Tuning a minibinder against a HotDog ACOT-type domain

The target is a HotDog ACOT-type domain-containing protein from Bacteroidota. The site combines a helix near its C-terminus with neighbouring loops and a strand, and the binder is a helical protein of 91 residues. All structures and binding effects here are computed, not measured at the bench.

Target: MLMKKLQSRTPSQSETIKTEVVCPNDTNPMGILQGGRLVEWMDIAAAVCAQTHAGKICVTASIDEVAFRHPAKIGDILIINARITRAFSSSMEVLVDAFAKKVTGTTKILISEAYFTFVALDDMGHPAPVIPVKPVTAQQKKDYEEAIIRKSVKAKRR

Starting binder: HEELSKSEKKEYEQFLIALYDLLDKIERKIFNKKLTDEEKEKFIDALEEILKKYPQYKSEARAIIEELKKEFGGLDRSISEFFERLLEIVQ

Modelled complex:
């Protein structure tokens, strides 16, 4: 069956889950996961999400303020979720949440969150068009509208 | 900065959403090389409707459109002229 050209994609169609275990080489001397390593894992999850949505190579254009809410320690399991809030003409905003849980526990706790911006590229490395996001749930519609507000704030700071 | 009421904040955000939705459609037409004269007229009408609903934000709309023109207005003469028409509406 020939697929028709898609007019849009939902956030769920590109939602990405990445899991990691905190190993000694990921930590500082106190056994606490380094912030830079966590951001790297969050960026990777966000990049997979953005590229799945766009069907194109994407690059990180910016990372908004990263909240570090709780430390993660050696042996902790990280669960990182990335989802598109809104696609613009050639860029995408991706919300990334990171949770940690103990191997022996059942409760996960939010340890970090941030908004990432990715730009889709063509074969020449120039910005390329991106298919729109179609929000479905009430939360997705809220995220979609709020992405504009964040974009407008960033534009004023330049 | 001065604190906006809940109603004023909601109205401002509704204006931003409407304007950025319109500009996003314009940008996509430029990227896809599908911006026809008929579509230019449709986008001009849409901007006029936004400003009719939110006349108090005309100056902010101008600033946002000027930034977009810096990004896209140099692609060719036709696109530059289209942006000049948009800017006339927000003068």
């Amino acid at each position: 069956m020939l697929m028709k050209k898609l007019q849009s994609r939902t956030p769920s169609q590109s939602e990405t889950i990445k899991t990691e275990v905190v190993c000694p080489n990921d930590t500082n001397p106190m056994g606490i996961l380094q912030g830079g390593r966590l951001v790297e894992w969050m960026d990777i999850a966000a990049a997979v999400c953005a590229q799945t949505h766009a069907g194109k190579i994407c690059v990180t254009a910016s990372i908004d303020e990263v909240a570090f809410r709780h430390p993660a320690k050696i042996g902790d399991i990280l669960i990182i979720n990335a989802r598109i809030t809104r696609a613009f003409s050639s860029s995408m905003e991706v919300l990334v949440d990171a949770f940690a849980k103990k191997v022996t526990g059942t409760t996960k706790i939010l340890i970090s969150e941030a908004y990432f911006t990715f730009v889709a590229l063509d074969d020449m490395g120039h910005p390329a068009p991106v298919i729109p996001v179609k929000p479905v749930t009430a939360q997705q519609k809220k995220d979609y509208e709020e992405a504009i507000i964040r974009k407008s704030v960033k534009a004023k700071r330049r | 900065h001065e604190e906006l009421s809940k109603s004023e904040k909601k109205e401002y955000e509704q204006f931003l959403i409407a304007l950025y939705d319109l500009l996003d459609k314009i940008e996509r037409k430029i990227f896809n090389k599908k911006l026809t004269d008929e579509e230019k007229e449709k986008f001009i009408d849409a901007l006029e409707e936004i400003l009719k609903k939110y006349p108090q934000y005309k100056s902010e709309a101008r600033a946002i459109i000027e930034e977009l023109k810096k990004e896209f207005g140099g692609l060719d003469r036709s696109i530059s002229e289209f942006f000049e028409r948009l800017l006339e509406i927000v003068q």

The binder's first helix runs from target helix residues Glu145 to Lys156, past Arg86 on the strand, to the loops around Ser89 and Pro129. Substitutions always refer to the binder, and the residues they touch are the target's. The starting design is the first lead.

Trial 1 is Tyr12Arg/Glu13Leu/Leu16Lys/Asp24Asn. Tyr12 hydrogen-bonds to Lys156, Glu13 and Leu16 rest on Ile149, and Asp24 hydrogen-bonds to the Ser89 backbone. Predicted binding seems far weaker than for the current lead. No reliable complex emerges, though new positive charges beside Lys156 and the greasy Ile149 are plausible liabilities.

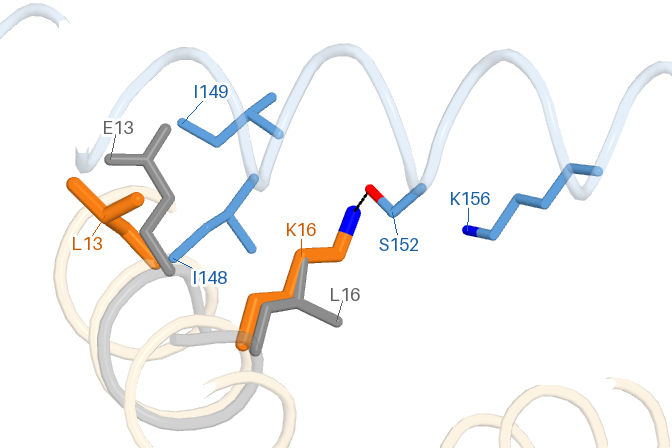
Leu16Lys and Glu13Leu near target Ile148, Ile149, Ser152 and Lys156, with old side chains gray, new ones orange and target residues blue. In every panel, a dashed line is a polar contact in that particular model; a bond that most other predictions lack is treated as absent in the text.

Trial 2 is Tyr12Arg/Ile17Phe/Tyr20Phe/Phe31Tyr. Besides Tyr12, it alters Ile17, on Glu145 and Ile148; Tyr20, on Ile148, Lys151 and Ser152; and Phe31, on Ser89, Ser90, Pro127 and Pro129. If these are applied, binding is expected to fall sharply. The placement becomes uncertain. Tyr12Arg is shared with trial 1, but I cannot separate it from the aromatic changes.

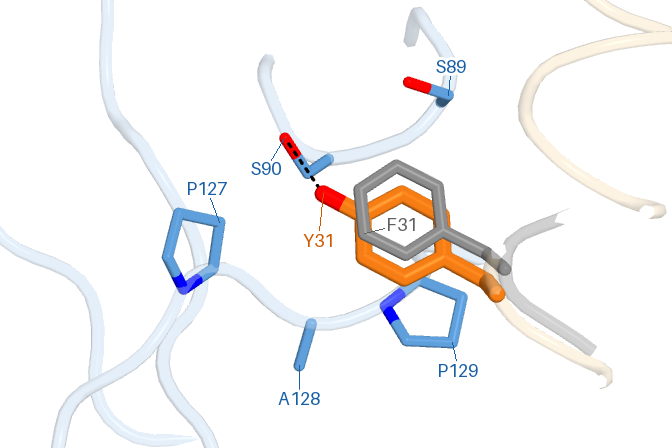
Phe31Tyr beside target Ser89, Ser90, Pro127 and Pro129.

Trial 3, Asp24Asn/Asn32Arg, changes the Ser89 backbone partner and a residue that only grazes Pro129. The computed verdict is greatly reduced binding, without a trustworthy pose. Asparagine keeps aspartate's shape but drops its charge, which might matter near the target's Arg86, though the added arginine could also be responsible.

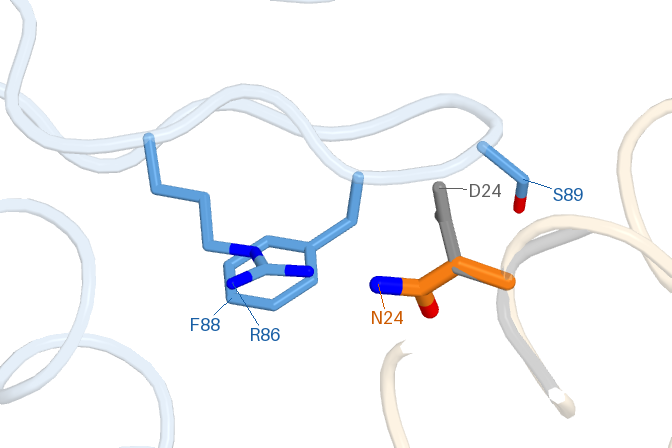
Asp24Asn, laid onto the earlier design's pose, with target Arg86, Phe88 and Ser89.

Trial 4, Ile17Ser/Asp24Asn, replaces the residues against Ile148 and the Ser89 backbone. Placed in the current lead, the pair shifts predicted binding very unfavorably, and again the binder finds no convincing position. Serine probably covers little of Ile148. Asp24Asn is a recurring suspect, but has not appeared alone.

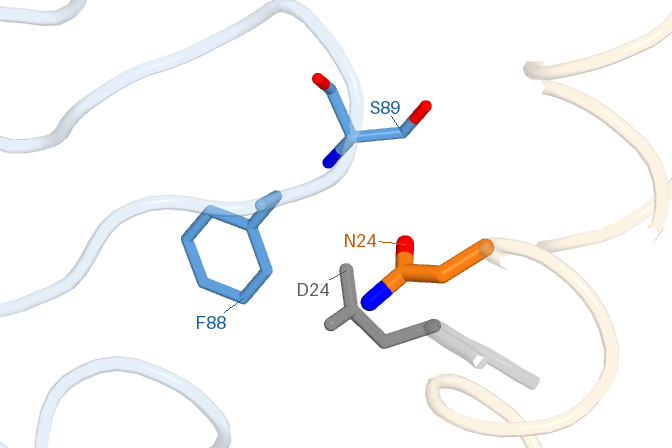
Asp24Asn beside target Phe88 and Ser89.

Trial 5 is Phe31Val/Asn32Thr, where the phenyl ring spans both target loops and Asn32 brushes Pro129. As I read the prediction, this is a loss for binding. Both new residues pack on Pro129, but position 31 no longer reaches Ser89, Ser90 or Pro127. Asp24 trades its backbone bond for a salt bridge with Arg86, and Tyr20 leaves Lys151. Valine is probably too short to bridge the loops.

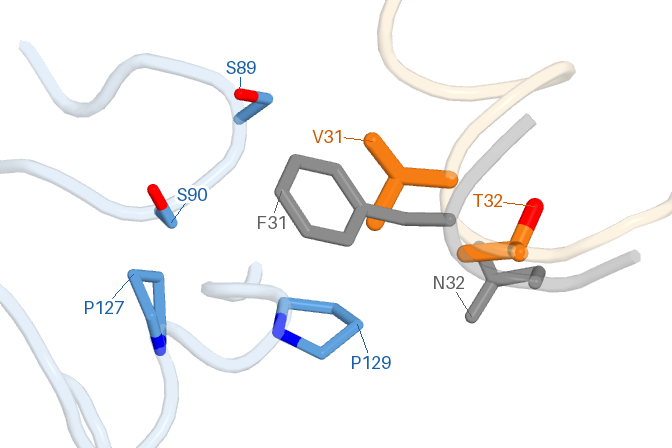
Phe31Val and Asn32Thr with target Ser89, Ser90, Pro127 and Pro129.

Trial 6 is Ile17Val/Glu27Met. Ile17 lies on Glu145 and Ile148, while Glu27 lies against Ser89 and hydrogen-bonds to it. The predicted direction for binding is steeply downward. There is no dependable structure to inspect, but methionine is a poor replacement for a carboxylate as a hydrogen-bond partner, and valine offers less packing surface.

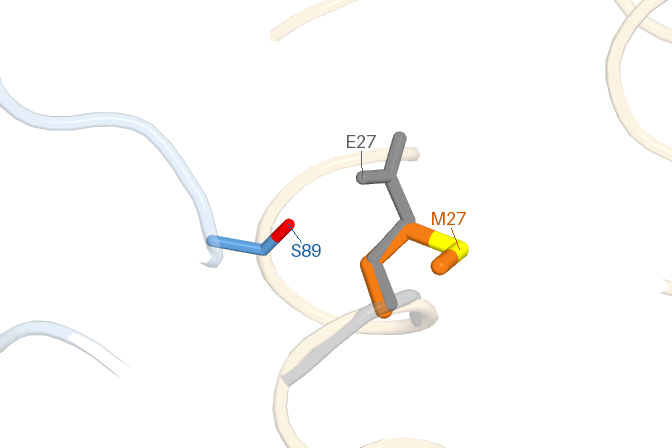
Glu27Met, laid onto the earlier design's pose, beside target Ser89.

Trial 7, Ile17Tyr/Tyr20Lys, changes the residues sharing Ile148. Modelled binding looks much weaker than for the current lead, and the docking is unresolved. Lysine would remove a broad ring and put positive charge near Lys151, while tyrosine may be too bulky at 17.

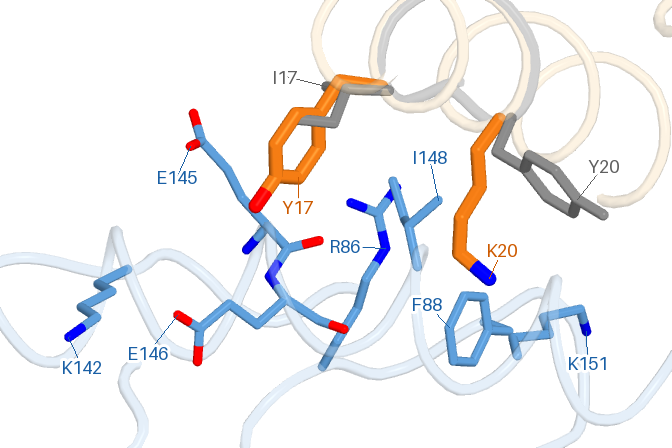
Tyr20Lys and Ile17Tyr, laid onto the earlier design's pose, near target Arg86, Glu145, Ile148 and Lys151.

Trial 8 is Glu13Leu/Ile17Lys/Tyr20His/Glu27Arg, touching the contacts with Ile149, Ile148 and Ser89 together. With these applied, binding is predicted to drop heavily. No credible pose results. Added positive charge may sit badly on a site already carrying Arg86 and Lys151, but no single cause stands out.

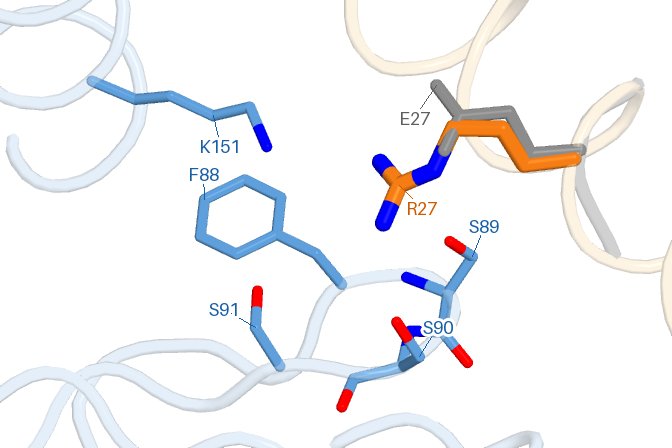
Glu27Arg, laid onto the earlier design's pose, near target Phe88, Ser89, Ser90 and Lys151.

Trial 9 is Glu13Ile/Ile17Asn/Phe31Met/Glu67Ser. The first three touch Ile149, Ile148 and the loops respectively, while Glu67, on the binder's third helix, has no steady partner. The computed verdict is improved binding, and this becomes the current lead.

Ile13 packs on Glu145 and Ile149. Asn17 stays on Ile148 and hydrogen-bonds to Arg86. Met31 lies across Ser89, Ser90, Ala128 and Pro129, and Ser67 touches Ala155 and bonds to its backbone. Binder Leu16 also reaches Ile148, and Ala63 meets Lys156. These additions seem to outweigh losing the Asp21 salt bridge to Arg86 and the backbone bonds from Asp24 to Ser89 and Arg28 to Ala87, though no one substitution can take the credit.

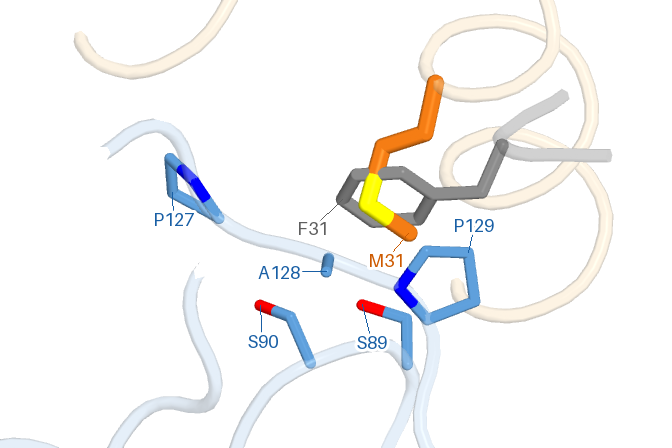
Phe31Met with target Ser89, Ser90, Pro127, Ala128 and Pro129.

Trial 10 is Tyr20Glu/Arg28Lys/Ala63Ser/Ser67Ala. Tyr20 covers the target helix, Arg28 touches Ser89 and bonds to the Val130 backbone, and Ala63 and Ser67 meet Lys156 and Ala155. In the current lead, these shift predicted binding strongly for the worse. Glu20 forms a salt bridge with Lys151 but leaves Ser152, and Lys28 keeps the Val130 bond. Ser63 disengages and Ala67 barely reaches Ala155. The new charge pair apparently cannot repay the lost ring and the loosened third helix.

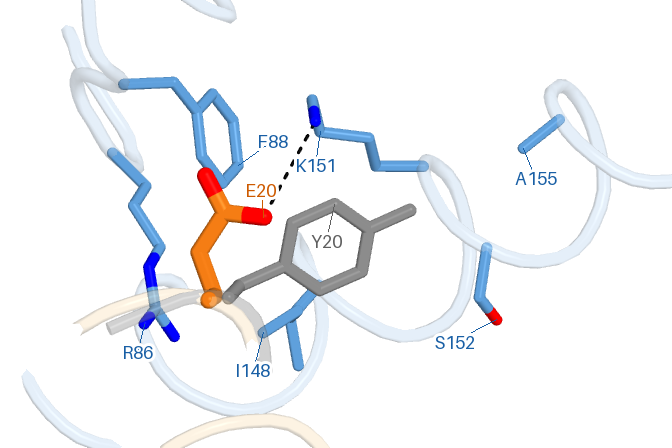
Tyr20Glu with target Phe88, Ile148, Lys151 and Ser152.

Trial 11 is Ile13Val/Tyr54Phe/Ala63Gly/Ser67Asp. Ile13 sits on Glu145 and Ile149, Tyr54 has no lasting contact, and positions 63 and 67 hold Lys156 and Ala155. I read the prediction as a large loss. Val13 keeps its partners and Phe54 stays clear, but Gly63 and Asp67 both let go. Binder Leu16 also leaves Ile149 and Tyr20 leaves Ser152. Weaker packing along the target helix is the likely cost, despite the restored Asp21 salt bridge.

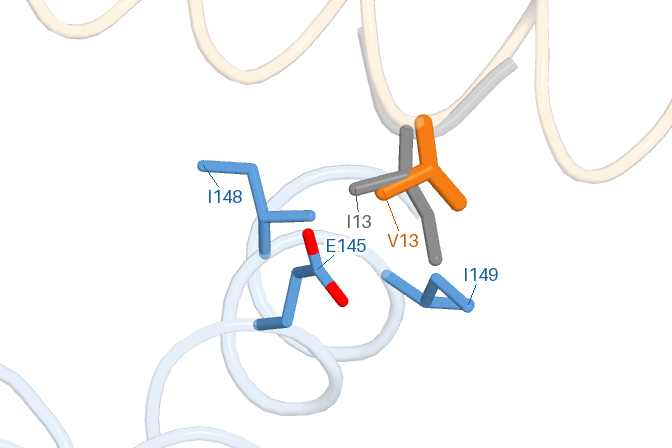
Ile13Val against target Glu145, Ile148 and Ile149.

Trial 12, Glu39Phe/Leu68Ser, changes residues on the second and third helices that make no steady target contact. The predicted direction is upward, and both substitutions join the current lead. Neither new side chain engages the target. Elsewhere, binder Phe72 settles on Pro127, and Asp24 regains its Ser89 backbone bond while leaving Phe88. A small rearrangement of the bundle is possible, but the contacts do not explain how it arises.

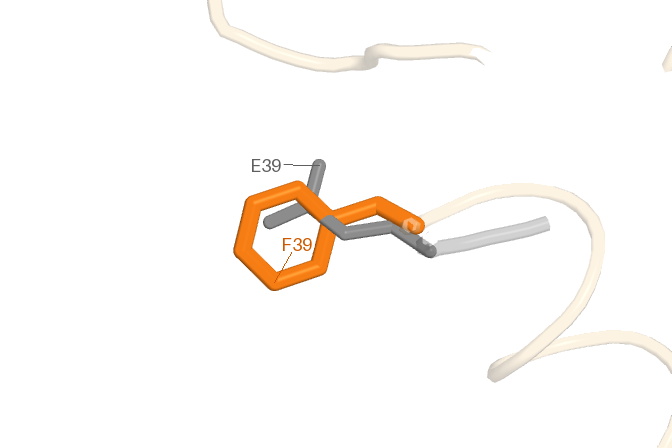
Glu39Phe, with no target residue close enough to be drawn.

Trial 13 is Tyr12His/Asp24Val/Met31Gln/Ser67Asp. Tyr12 now hydrogen-bonds to Ser152, Asp24 bonds to the Ser89 backbone, Met31 spans the loops, and Ser67 rests on Ala155. Computed binding seems lower than for the current lead. His12 loses contact, and Val24 packs on Phe88 and Ser89 without the bond. Gln31 bonds to Ser90 but keeps only Pro129 for packing, while Asp67 gains a salt bridge with Arg158. The new polar contacts probably fail to cover those losses.

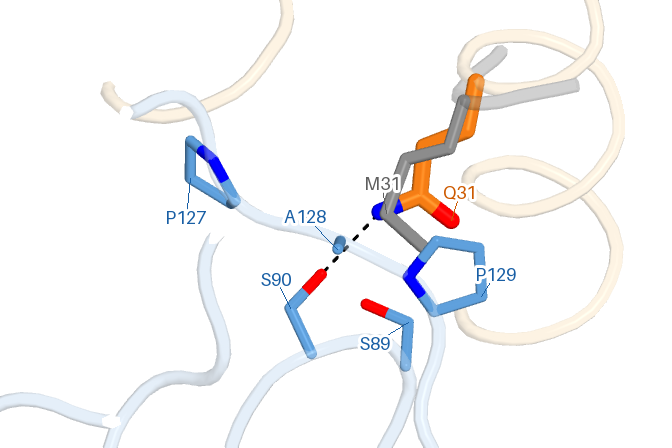
Met31Gln with target Ser89, Ser90, Pro127, Ala128 and Pro129.

Trial 14, Asn17Arg/Asp24Tyr, replaces the hydrogen-bond partners of Arg86 and the Ser89 backbone. If it is applied, binding is expected to go down greatly. Arg17 pairs with Glu145, abandoning Arg86 and Ile148, and Tyr24 packs on Phe88 and Ser89 without bonding. Binder Met31 and Phe72 both lose Pro127, suggesting that the larger side chains disturb the seating on the loops.

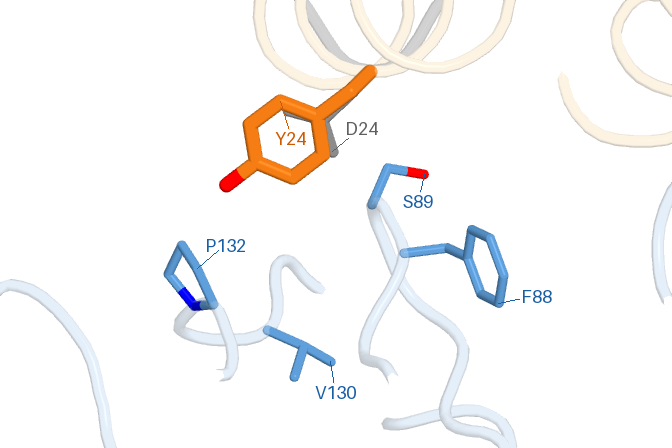
Asp24Tyr near target Phe88, Ser89, Val130 and Pro132.

Trial 15 is Asn17Asp/Lys25Asn/Lys29Leu/Glu71Lys. Only Asn17, against Arg86 and Ile148, has steady contacts beforehand. The modelled verdict is reduced binding. Asp17 makes a salt bridge with Arg86 but leaves Ile148, and Asn25 and Leu29 remain unengaged. Lys71 brings a like charge close to Lys151, and Phe72 comes off Pro127. Repulsion and lost packing could both contribute.

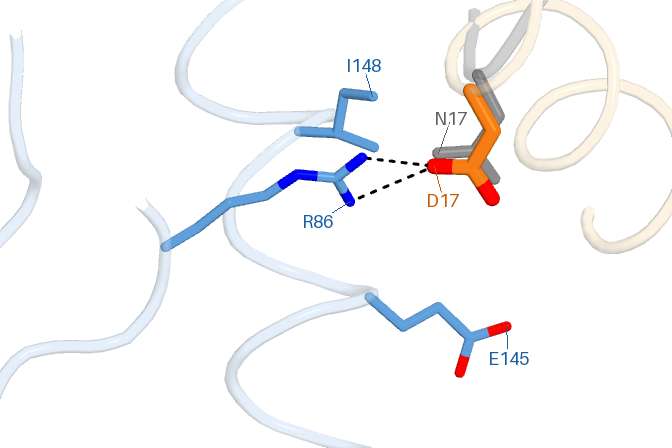
Asn17Asp with target Arg86, Glu145 and Ile148.

The best design is that of trial 12, carrying Glu13Ile/Ile17Asn/Phe31Met/Glu39Phe/Glu67Ser/Leu68Ser. It is predicted to bind far better than the start, with a confidently modelled interface.

Final binder: HEELSKSEKKEYIQFLNALYDLLDKIERKIMNKKLTDEFKEKFIDALEEILKKYPQYKSEARAIIESSKKEFGGLDRSISEFFERLLEIVQ

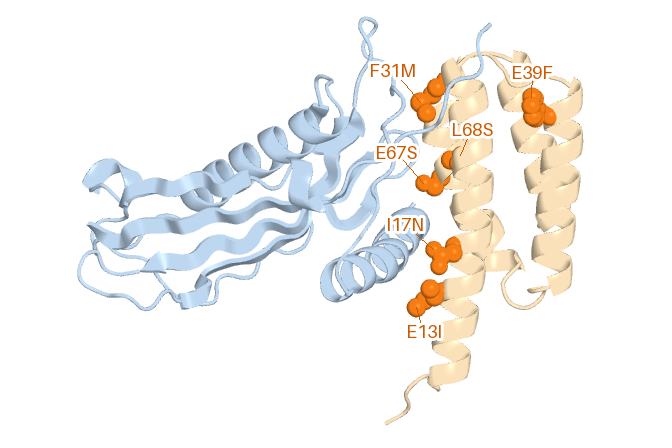
The final complex, with the target pale blue, the binder pale orange and side chains that differ from the start as orange spheres.

The predictions favor nonpolar cover for the target's Ile148 and Ile149, supplied by binder Ile13, Leu16 and the ring of Tyr20, with Tyr12 bonding to Ser152. Position 17 appears to suit a compact, neutral amide that reaches Arg86 while staying on Ile148. At the loops, they favor Asp24 and Glu27 bonding to Ser89, Arg28 bonding to the Val130 backbone, and long hydrophobic side chains, Met31 and Phe72, over the Pro127 to Pro129 stretch. On the third helix, Glu60 pairs with Lys156, while the small Ala63 and Ser67 fit against Lys156 and Ala155.

They argue against replacing Tyr20 or Asp24, putting a short or polar residue at 31, and adding positive charge near the target's Lys151 or Lys156. Trading close packing for a new salt bridge also fares poorly. Because substitutions always came in groups, each of these preferences remains an inference.